Substitutions in a minibinder for a DUF3052 family protein

The surface this binder covers is an exposed β-strand and the loops and helices around it, on a DUF3052 family protein from Dehalococcoidia. The strand offers backbone groups for hydrogen bonding, and its surroundings are rich in lysine and arginine. Every structure here is a prediction, and every outcome is inferred from those structures, with nothing measured.

The target sequence: MEKDLAARLGIRPGSKVCLLRPDEDTVSRLSGRDITLIVNGLEENCDVILYWIDQSKGIGEKMAFLQSKVKPDGRIWVIMPRKEVAAERKLNIDWNEVQKEVLKTKLVDNKVVSINKEEYAIQFVIRKKYRKEGTKC

The starting binder, 68 residues long: MKEETVGNNRVIIEFDKNGYIKQVIAYDKDGNIVARDSRYEYESPKRLEPVFELDEYNDVIDIELIEV

Modelled complex:
Amino acid sequence: MEKDLAARLGIRPGSKVCLLRPDEDTVSRLSGRDITLIVNGLEENCDVILYWIDQSKGIGEKMAFLQSKVKPDGRIWVIMPRKEVAAERKLNIDWNEVQKEVLKTKLVDNKVVSINKEEYAIQFVIRKKYRKEGTKC
Amino acid sequence: MKEETVGNNRVIIEFDKNGYIKQVIAYDKDGNIVARDSRYEYESPKRLEPVFELDEYNDVIDIELIEV
């Protein structure tokens, strides 16, 4: 079987984890751990945010808002379906648009992992240069 | 750049000008990126080795670059 999902996502014991629009399977896979799991809610200073999207539109503004809620050393995972799944579901998701718009913010992507056979997650983190001067968010 | 096969996946390893790995990407047969790890752009070059995680179907689900 695949390795532990929490480990793949950088979720450690004691983490505050916010799930936005999660499926039930992922909530189940992350439940029962020594973490604070906030389902369909968002709090200040989250260690990890998981954000399921079904469209690319407006992603830059959404991610800038999420960036204001995540710790300076935290991470935001954008979860989206693979190309063939997105096409089958008739979703308007373009990875290049997502990356392009989010890179206009203080965030940068550096990692991709598979969630399941239909979805992958892209990790965004706050660029180090914004952390050195006391990040406003 | 170096191309390898890991499990069922085509893997591309990218190097910087000093020969240090800067990025590793795994693709599926349809061209999706299914796993990737990169050195942060602000980090000094360092020697990295990839560690691949595979699922029970021999598909790559994660890549972790480990300093050696």

The binder's fourth strand (residues 34 to 38) and sixth strand (around 61 to 63) both hydrogen-bond to the target strand between Asn110 and Ser114. A binder loop around 28 to 33 meets the target's Arg82, Lys83 and Glu84. Each step makes one substitution in the binder and is compared with the parent sequence, the best design up to that point.

The first step, Asp59→Trp, is expected to hurt binding. The loop aspartate only grazes the target's Lys117, and tryptophan finds no lasting contact. Elsewhere, the binder's Asp37 loses its salt bridge to Lys111. The substitution seems to give up a negative charge near a lysine for a ring with nothing to rest on.

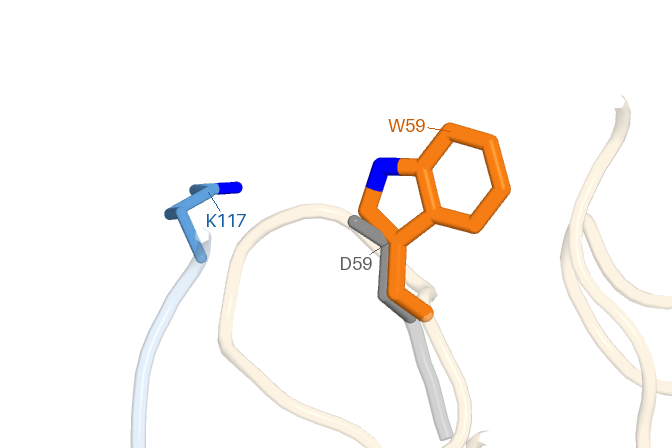
Asp59→Trp beside Lys117, with the old side chain in gray, the new one in orange and target residues in blue. Throughout, dashed lines are the polar contacts of just the one model drawn; the text goes by what most predictions agree on, which may be fewer bonds.

Ala35→Lys, in the fourth strand, brings a large predicted loss. Alanine sits in light contact with the target's Val112, whereas the lysine variant cannot be placed on the target with confidence. There are no new contacts to read, but a long, charged side chain may not fit so close to the paired strands.

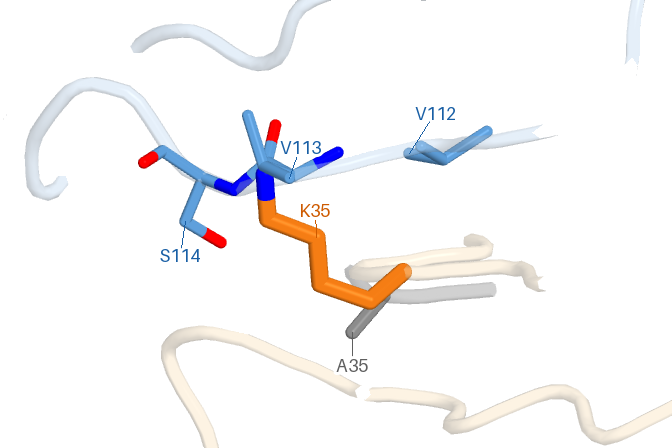
Ala35→Lys, laid onto the earlier design's pose, with the target's Val112, Val113 and Ser114.

Two positions along, Asp37→Tyr is predicted to be damaging. Tyrosine still lies against the target's Lys111 but cannot form the aspartate's salt bridge. The binder's Ser38 and Ile63 each lose a hydrogen bond as well, so the aspartate may help hold the neighbouring strands in position.

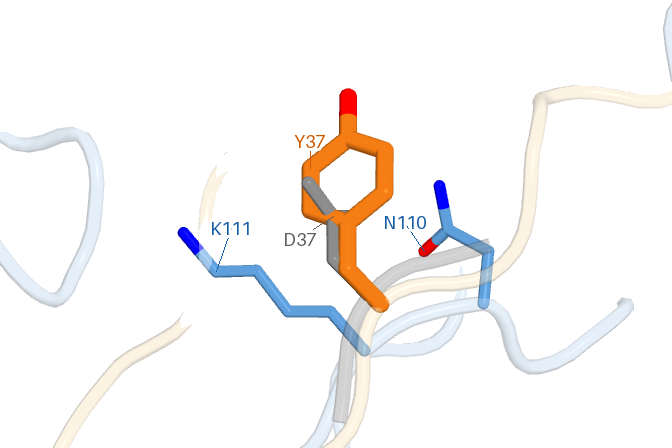
Asp37→Tyr with the target's Asn110 and Lys111.

Tyr42→Val is predicted to be tolerated, with no clear change. This loop tyrosine leans on the target's Lys128, and valine keeps no steady contact. The binder's Tyr40 gains a hydrogen bond to Arg131, while its Glu53 loses a salt bridge to Lys3. The ring's packing appears dispensable.

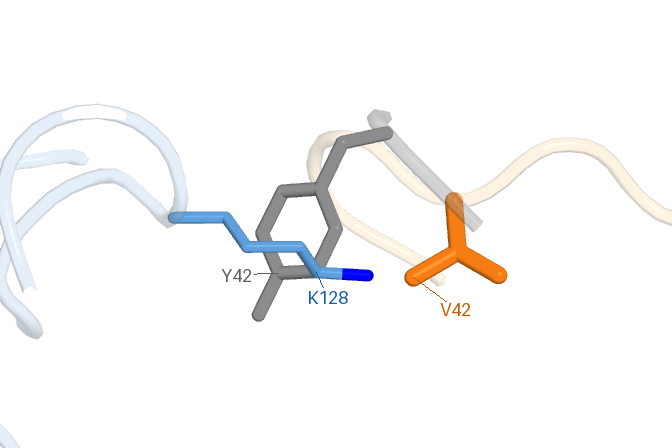
Tyr42→Val near the target's Lys128.

In the sixth strand, Asp62→Leu gives a predicted loss. Aspartate touches the target's Arg8 and Val113 and forms a salt bridge with Lys111, while leucine retains only the Arg8 contact. The binder's Asp37 and Ile63 also lose their bonds to Lys111. Leucine is similar in shape to aspartate, which suggests that the missing charge is the problem.

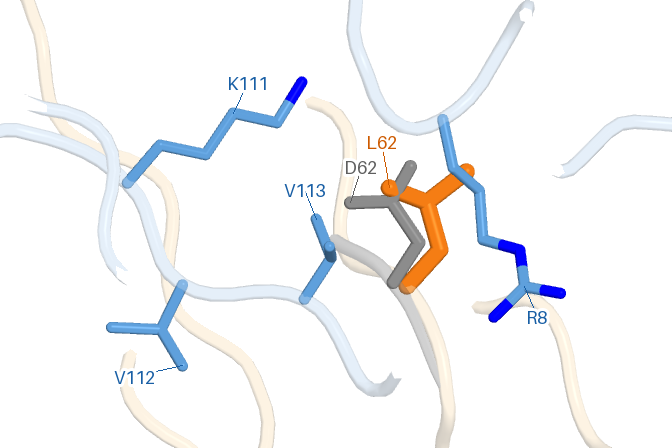
Asp62→Leu among the target's Arg8, Lys111, Val112 and Val113.

The next step, Arg36→Ile, is expected to hurt. Isoleucine suits a β-strand, and it preserves both the backbone hydrogen bond and the packing with the target's Val112. It cannot replace arginine's salt bridge to Asp109, an acidic spot on this largely basic surface, and that is the likeliest cost.

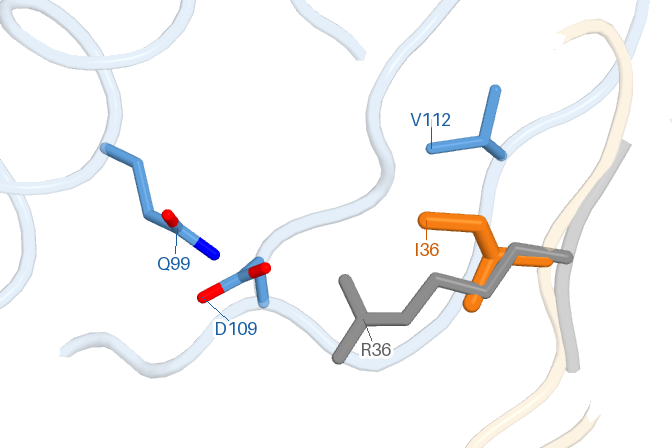
Arg36→Ile with the target's Gln99, Asp109 and Val112.

Ile61→Phe is predicted to be harmful. The sixth strand keeps its backbone bond to the target's Ser114, and the side chain still meets Arg8, but the ring packs against Glu2 in place of Ser114. The binder's Glu53 comes away from Lys3, and its Asp37 loses the Lys111 salt bridge. The larger side chain may be unsettling the fit near the target's N-terminus.

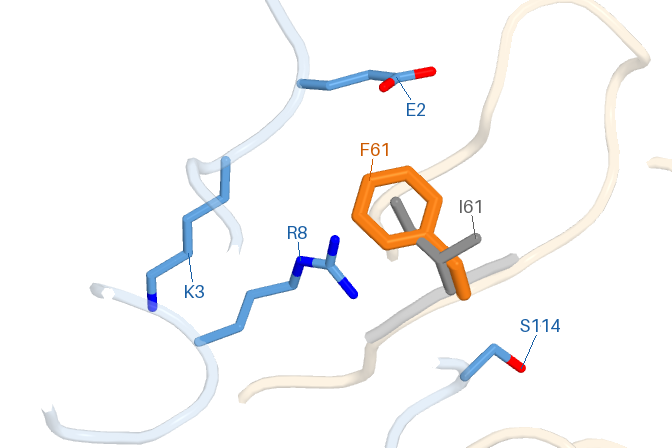
Ile61→Phe with the target's Glu2, Lys3, Arg8 and Ser114.

Ser38→Arg is predicted to be harmless, though no improvement. Serine hydrogen-bonds to the target's Asn110 through both backbone and side chain. Arginine gives up those bonds, stays against Asn110, and reaches Asp109 with a salt bridge and a hydrogen bond. With the binder's Asp37 also losing its salt bridge, gains and losses seem to cancel, and the parent sequence stays.

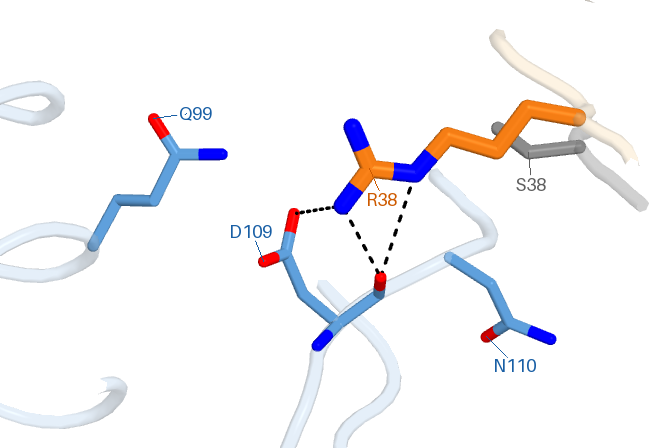
Ser38→Arg beside the target's Gln99, Asp109 and Asn110.

Ala35→Val is expected to hurt badly. Where alanine brushes the target's Val112, valine also brushes Val113 and Ser114, without packing firmly on any of them. Its binder neighbours suffer: Ile33 leaves Val112, Val34 loses a hydrogen bond to Ser114, and Asp37 loses its salt bridge. Together with the lysine result, this suggests there is little room for anything larger than a methyl group.

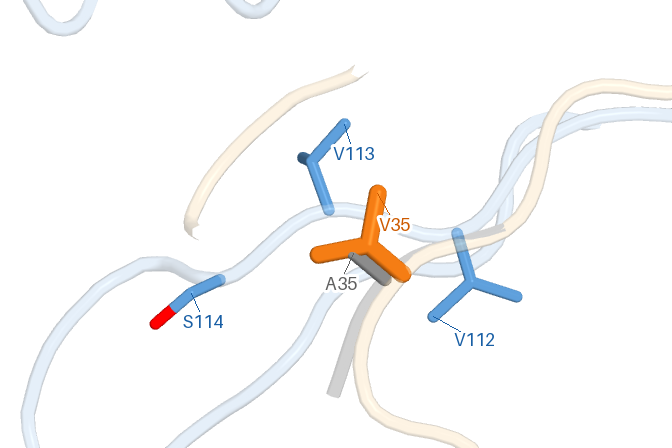
Ala35→Val against the target's Val112, Val113 and Ser114.

For Asn32→Phe, the outcome is a predicted loss. This loop asparagine rests on the target's Lys83 and hydrogen-bonds to both the Lys83 backbone and Glu84. Phenylalanine keeps the packing but has no polar group to make those bonds, which probably explains the decline.

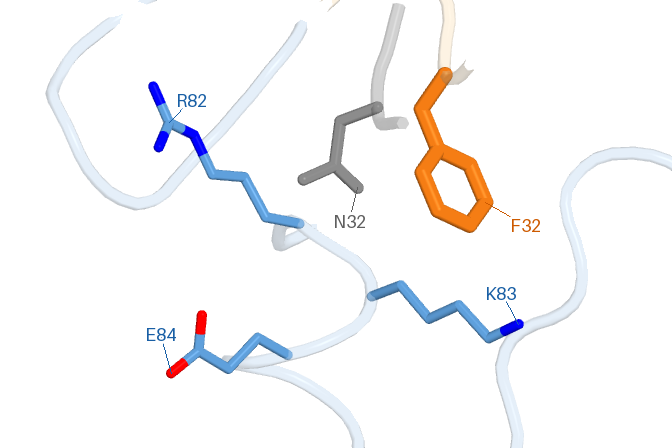
Asn32→Phe with the target's Arg82, Lys83 and Glu84.

Tyr42→Glu is predicted to be advantageous. A salt bridge to the target's Lys128 replaces the tyrosine's packing, although the binder's Tyr40 stops resting on Asn110 and Val125. Since valine here made no clear difference, the benefit probably comes from the new charge pair more than from removing the ring. Glu42 is carried forward in the parent sequence.

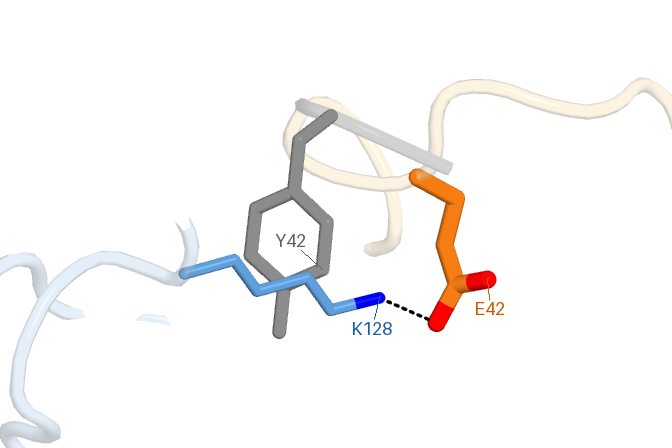
Tyr42→Glu next to the target's Lys128.

Asp37→Glu produces a large predicted loss. In this parent sequence the aspartate only skims the target's Asn110 and Lys111, while glutamate packs against Lys111 and forms a salt bridge with it. Yet the binder's Asp28 and Asn32 lose contacts with Arg82 and the Lys83 backbone. The local contacts do not explain the result, though the longer side chain may shift the binder at that loop's expense.

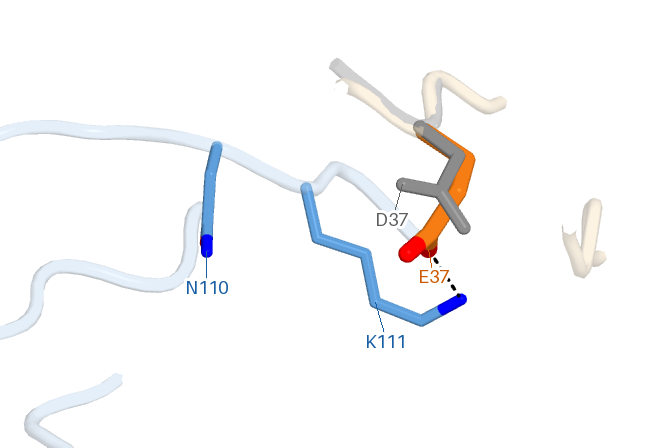
Asp37→Glu with the target's Asn110 and Lys111.

Val34→Glu is predicted to be damaging. Valine's backbone hydrogen-bonds to the target's Ser114, and glutamate loses those bonds while forming a salt bridge with Arg82. The binder's Asp28 loses its own bridge to that arginine. The new charge pair therefore seems merely to replace an existing one, while strand pairing is lost.

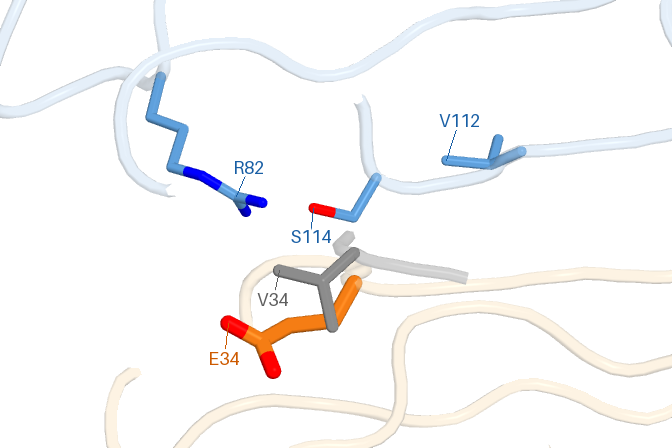
Val34→Glu with the target's Arg82, Val112 and Ser114.

Asn32→Trp is predicted to be very harmful. Asparagine now packs against the target's Arg82 as well as Lys83, and still hydrogen-bonds to the Lys83 backbone and Glu84. Only the Lys83 packing survives with tryptophan. As with phenylalanine, a bulky ring appears to be a poor replacement for a small amide that bonds to both partners.

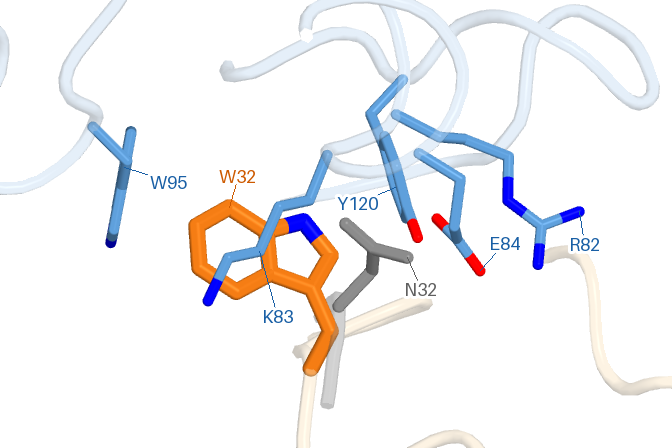
Asn32→Trp among the target's Arg82, Lys83, Glu84, Trp95 and Tyr120.

In the same loop, Asp30→Tyr is expected to help. The aspartate lies close to the target's Glu84, putting like charges together, whereas tyrosine is neutral and packs against that glutamate. Relief of repulsion and the new packing could both contribute, and this step cannot separate them. Tyr30 joins Glu42 in the parent sequence.

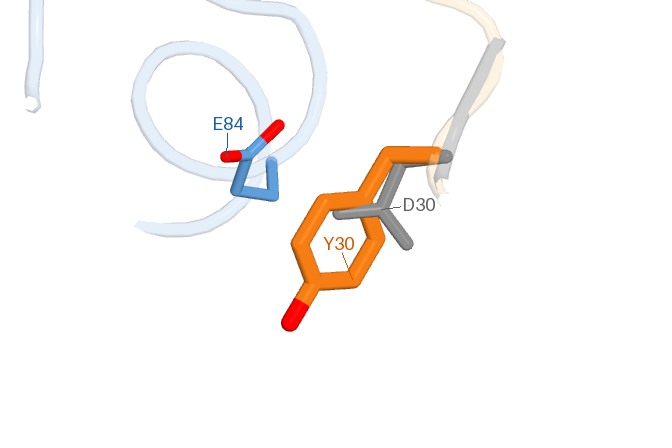
Asp30→Tyr beside the target's Glu84.

With Asp62→Trp comes a large predicted loss. In the current parent sequence, the aspartate forms salt bridges with the target's Lys3 and Lys111. Tryptophan touches both lysines, along with Arg8 and Val113, but pairs with neither charge, and the binder's Glu64 loses its bridge to Lys3 too. As leucine suggested, hydrophobic contact does not seem to compensate for losing the acid.

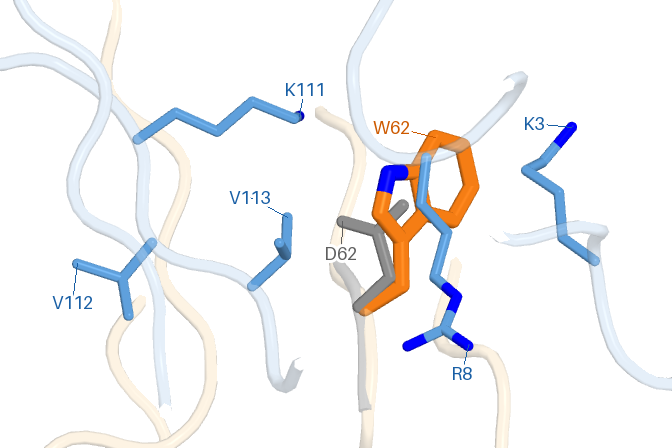
Asp62→Trp among the target's Lys3, Arg8, Lys111, Val112 and Val113.

Asp55→Tyr, in the fifth strand, is predicted to be severely damaging. The aspartate forms a salt bridge with the target's Lys117 in the parent sequence, and the tyrosine variant yields no reliable bound arrangement. Losing the charge is a plausible cause, but added bulk or an effect on the binder's own fold cannot be excluded.

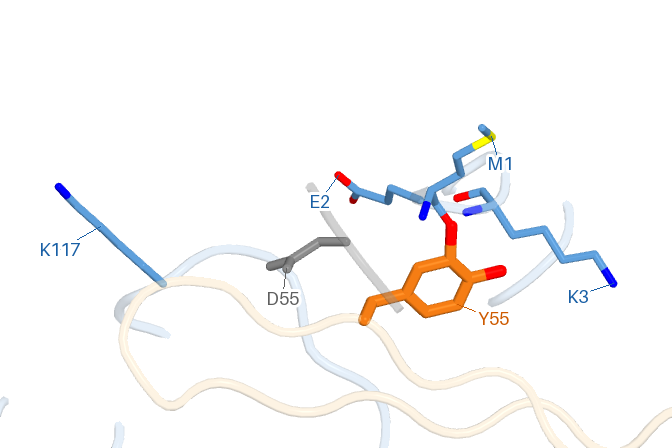
Asp55→Tyr with the target's Met1, Glu2, Lys3 and Lys117.

Ser38→Gly is predicted to be tolerated, leaving the parent sequence unchanged. Glycine loses serine's packing on the target's Asn110 but keeps the backbone hydrogen bond, while the binder's Arg36 and Tyr40 settle against Asn110 and Val108, respectively. With arginine also accepted here, this end of the strand seems to ask little of its side chain.

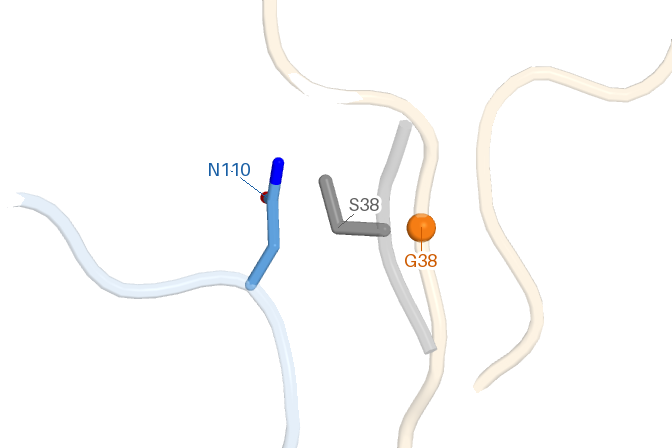
Ser38→Gly beside the target's Asn110.

Val34→Ala is expected to hurt. A hydrogen bond from the binder's backbone to the target's Ser114 remains, but the backbone-to-backbone bond is lost, as it was with glutamate. Valine's branched side chain favors an extended strand, so it may serve mainly to hold its own backbone in position for pairing.

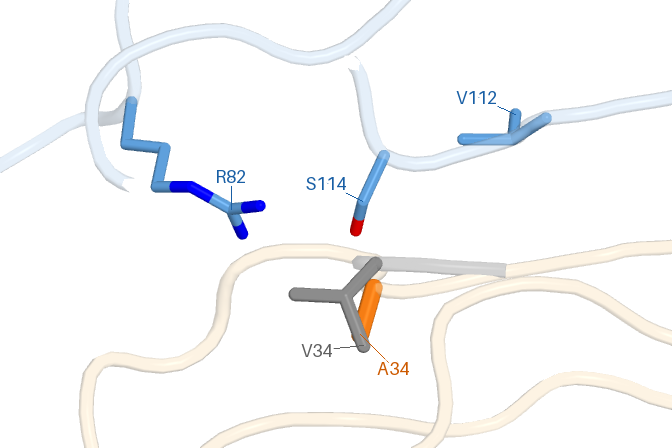
Val34→Ala with the target's Arg82, Val112 and Ser114.

The best design overall carries Asp30→Tyr/Tyr42→Glu. It shows a large predicted gain over the starting binder, and its interface is modelled with confidence.

The final sequence: MKEETVGNNRVIIEFDKNGYIKQVIAYDKYGNIVARDSRYEEESPKRLEPVFELDEYNDVIDIELIEV

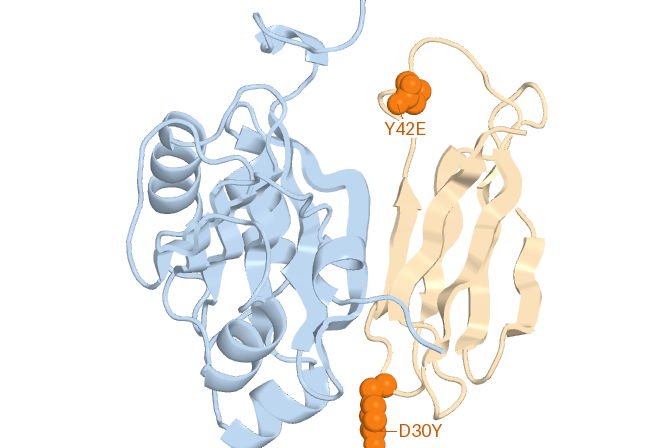
The final complex, with the target in pale blue, the binder in pale orange and the side chains that differ from the start as orange spheres.

The predictions favor a binder that keeps its backbone paired with the target strand from Asn110 to Ser114. On the binder, that means strand-forming valine at 34, small alanine at 35, and isoleucine over phenylalanine at 61. Position 38 is permissive, accepting serine, arginine or glycine.

Around that core, the predictions favor matched charges. Binder acids face the target's lysines: Asp37 at Lys111, Asp62 at Lys3 and Lys111, Asp55 and Asp59 at Lys117, and Glu42 at Lys128. The target's acidic spots call for something different, with the binder's Arg36 pairing with Asp109, Asn32 hydrogen-bonding to Glu84 and the Lys83 backbone, and neutral Tyr30 resting on Glu84.

The changes to avoid are bulk at 35, aromatic rings at 32, and large uncharged side chains in place of the lysine-facing acids. An added salt bridge is not enough on its own: glutamate at 34 or 37 makes one, yet each is predicted to weaken binding as contacts elsewhere are lost.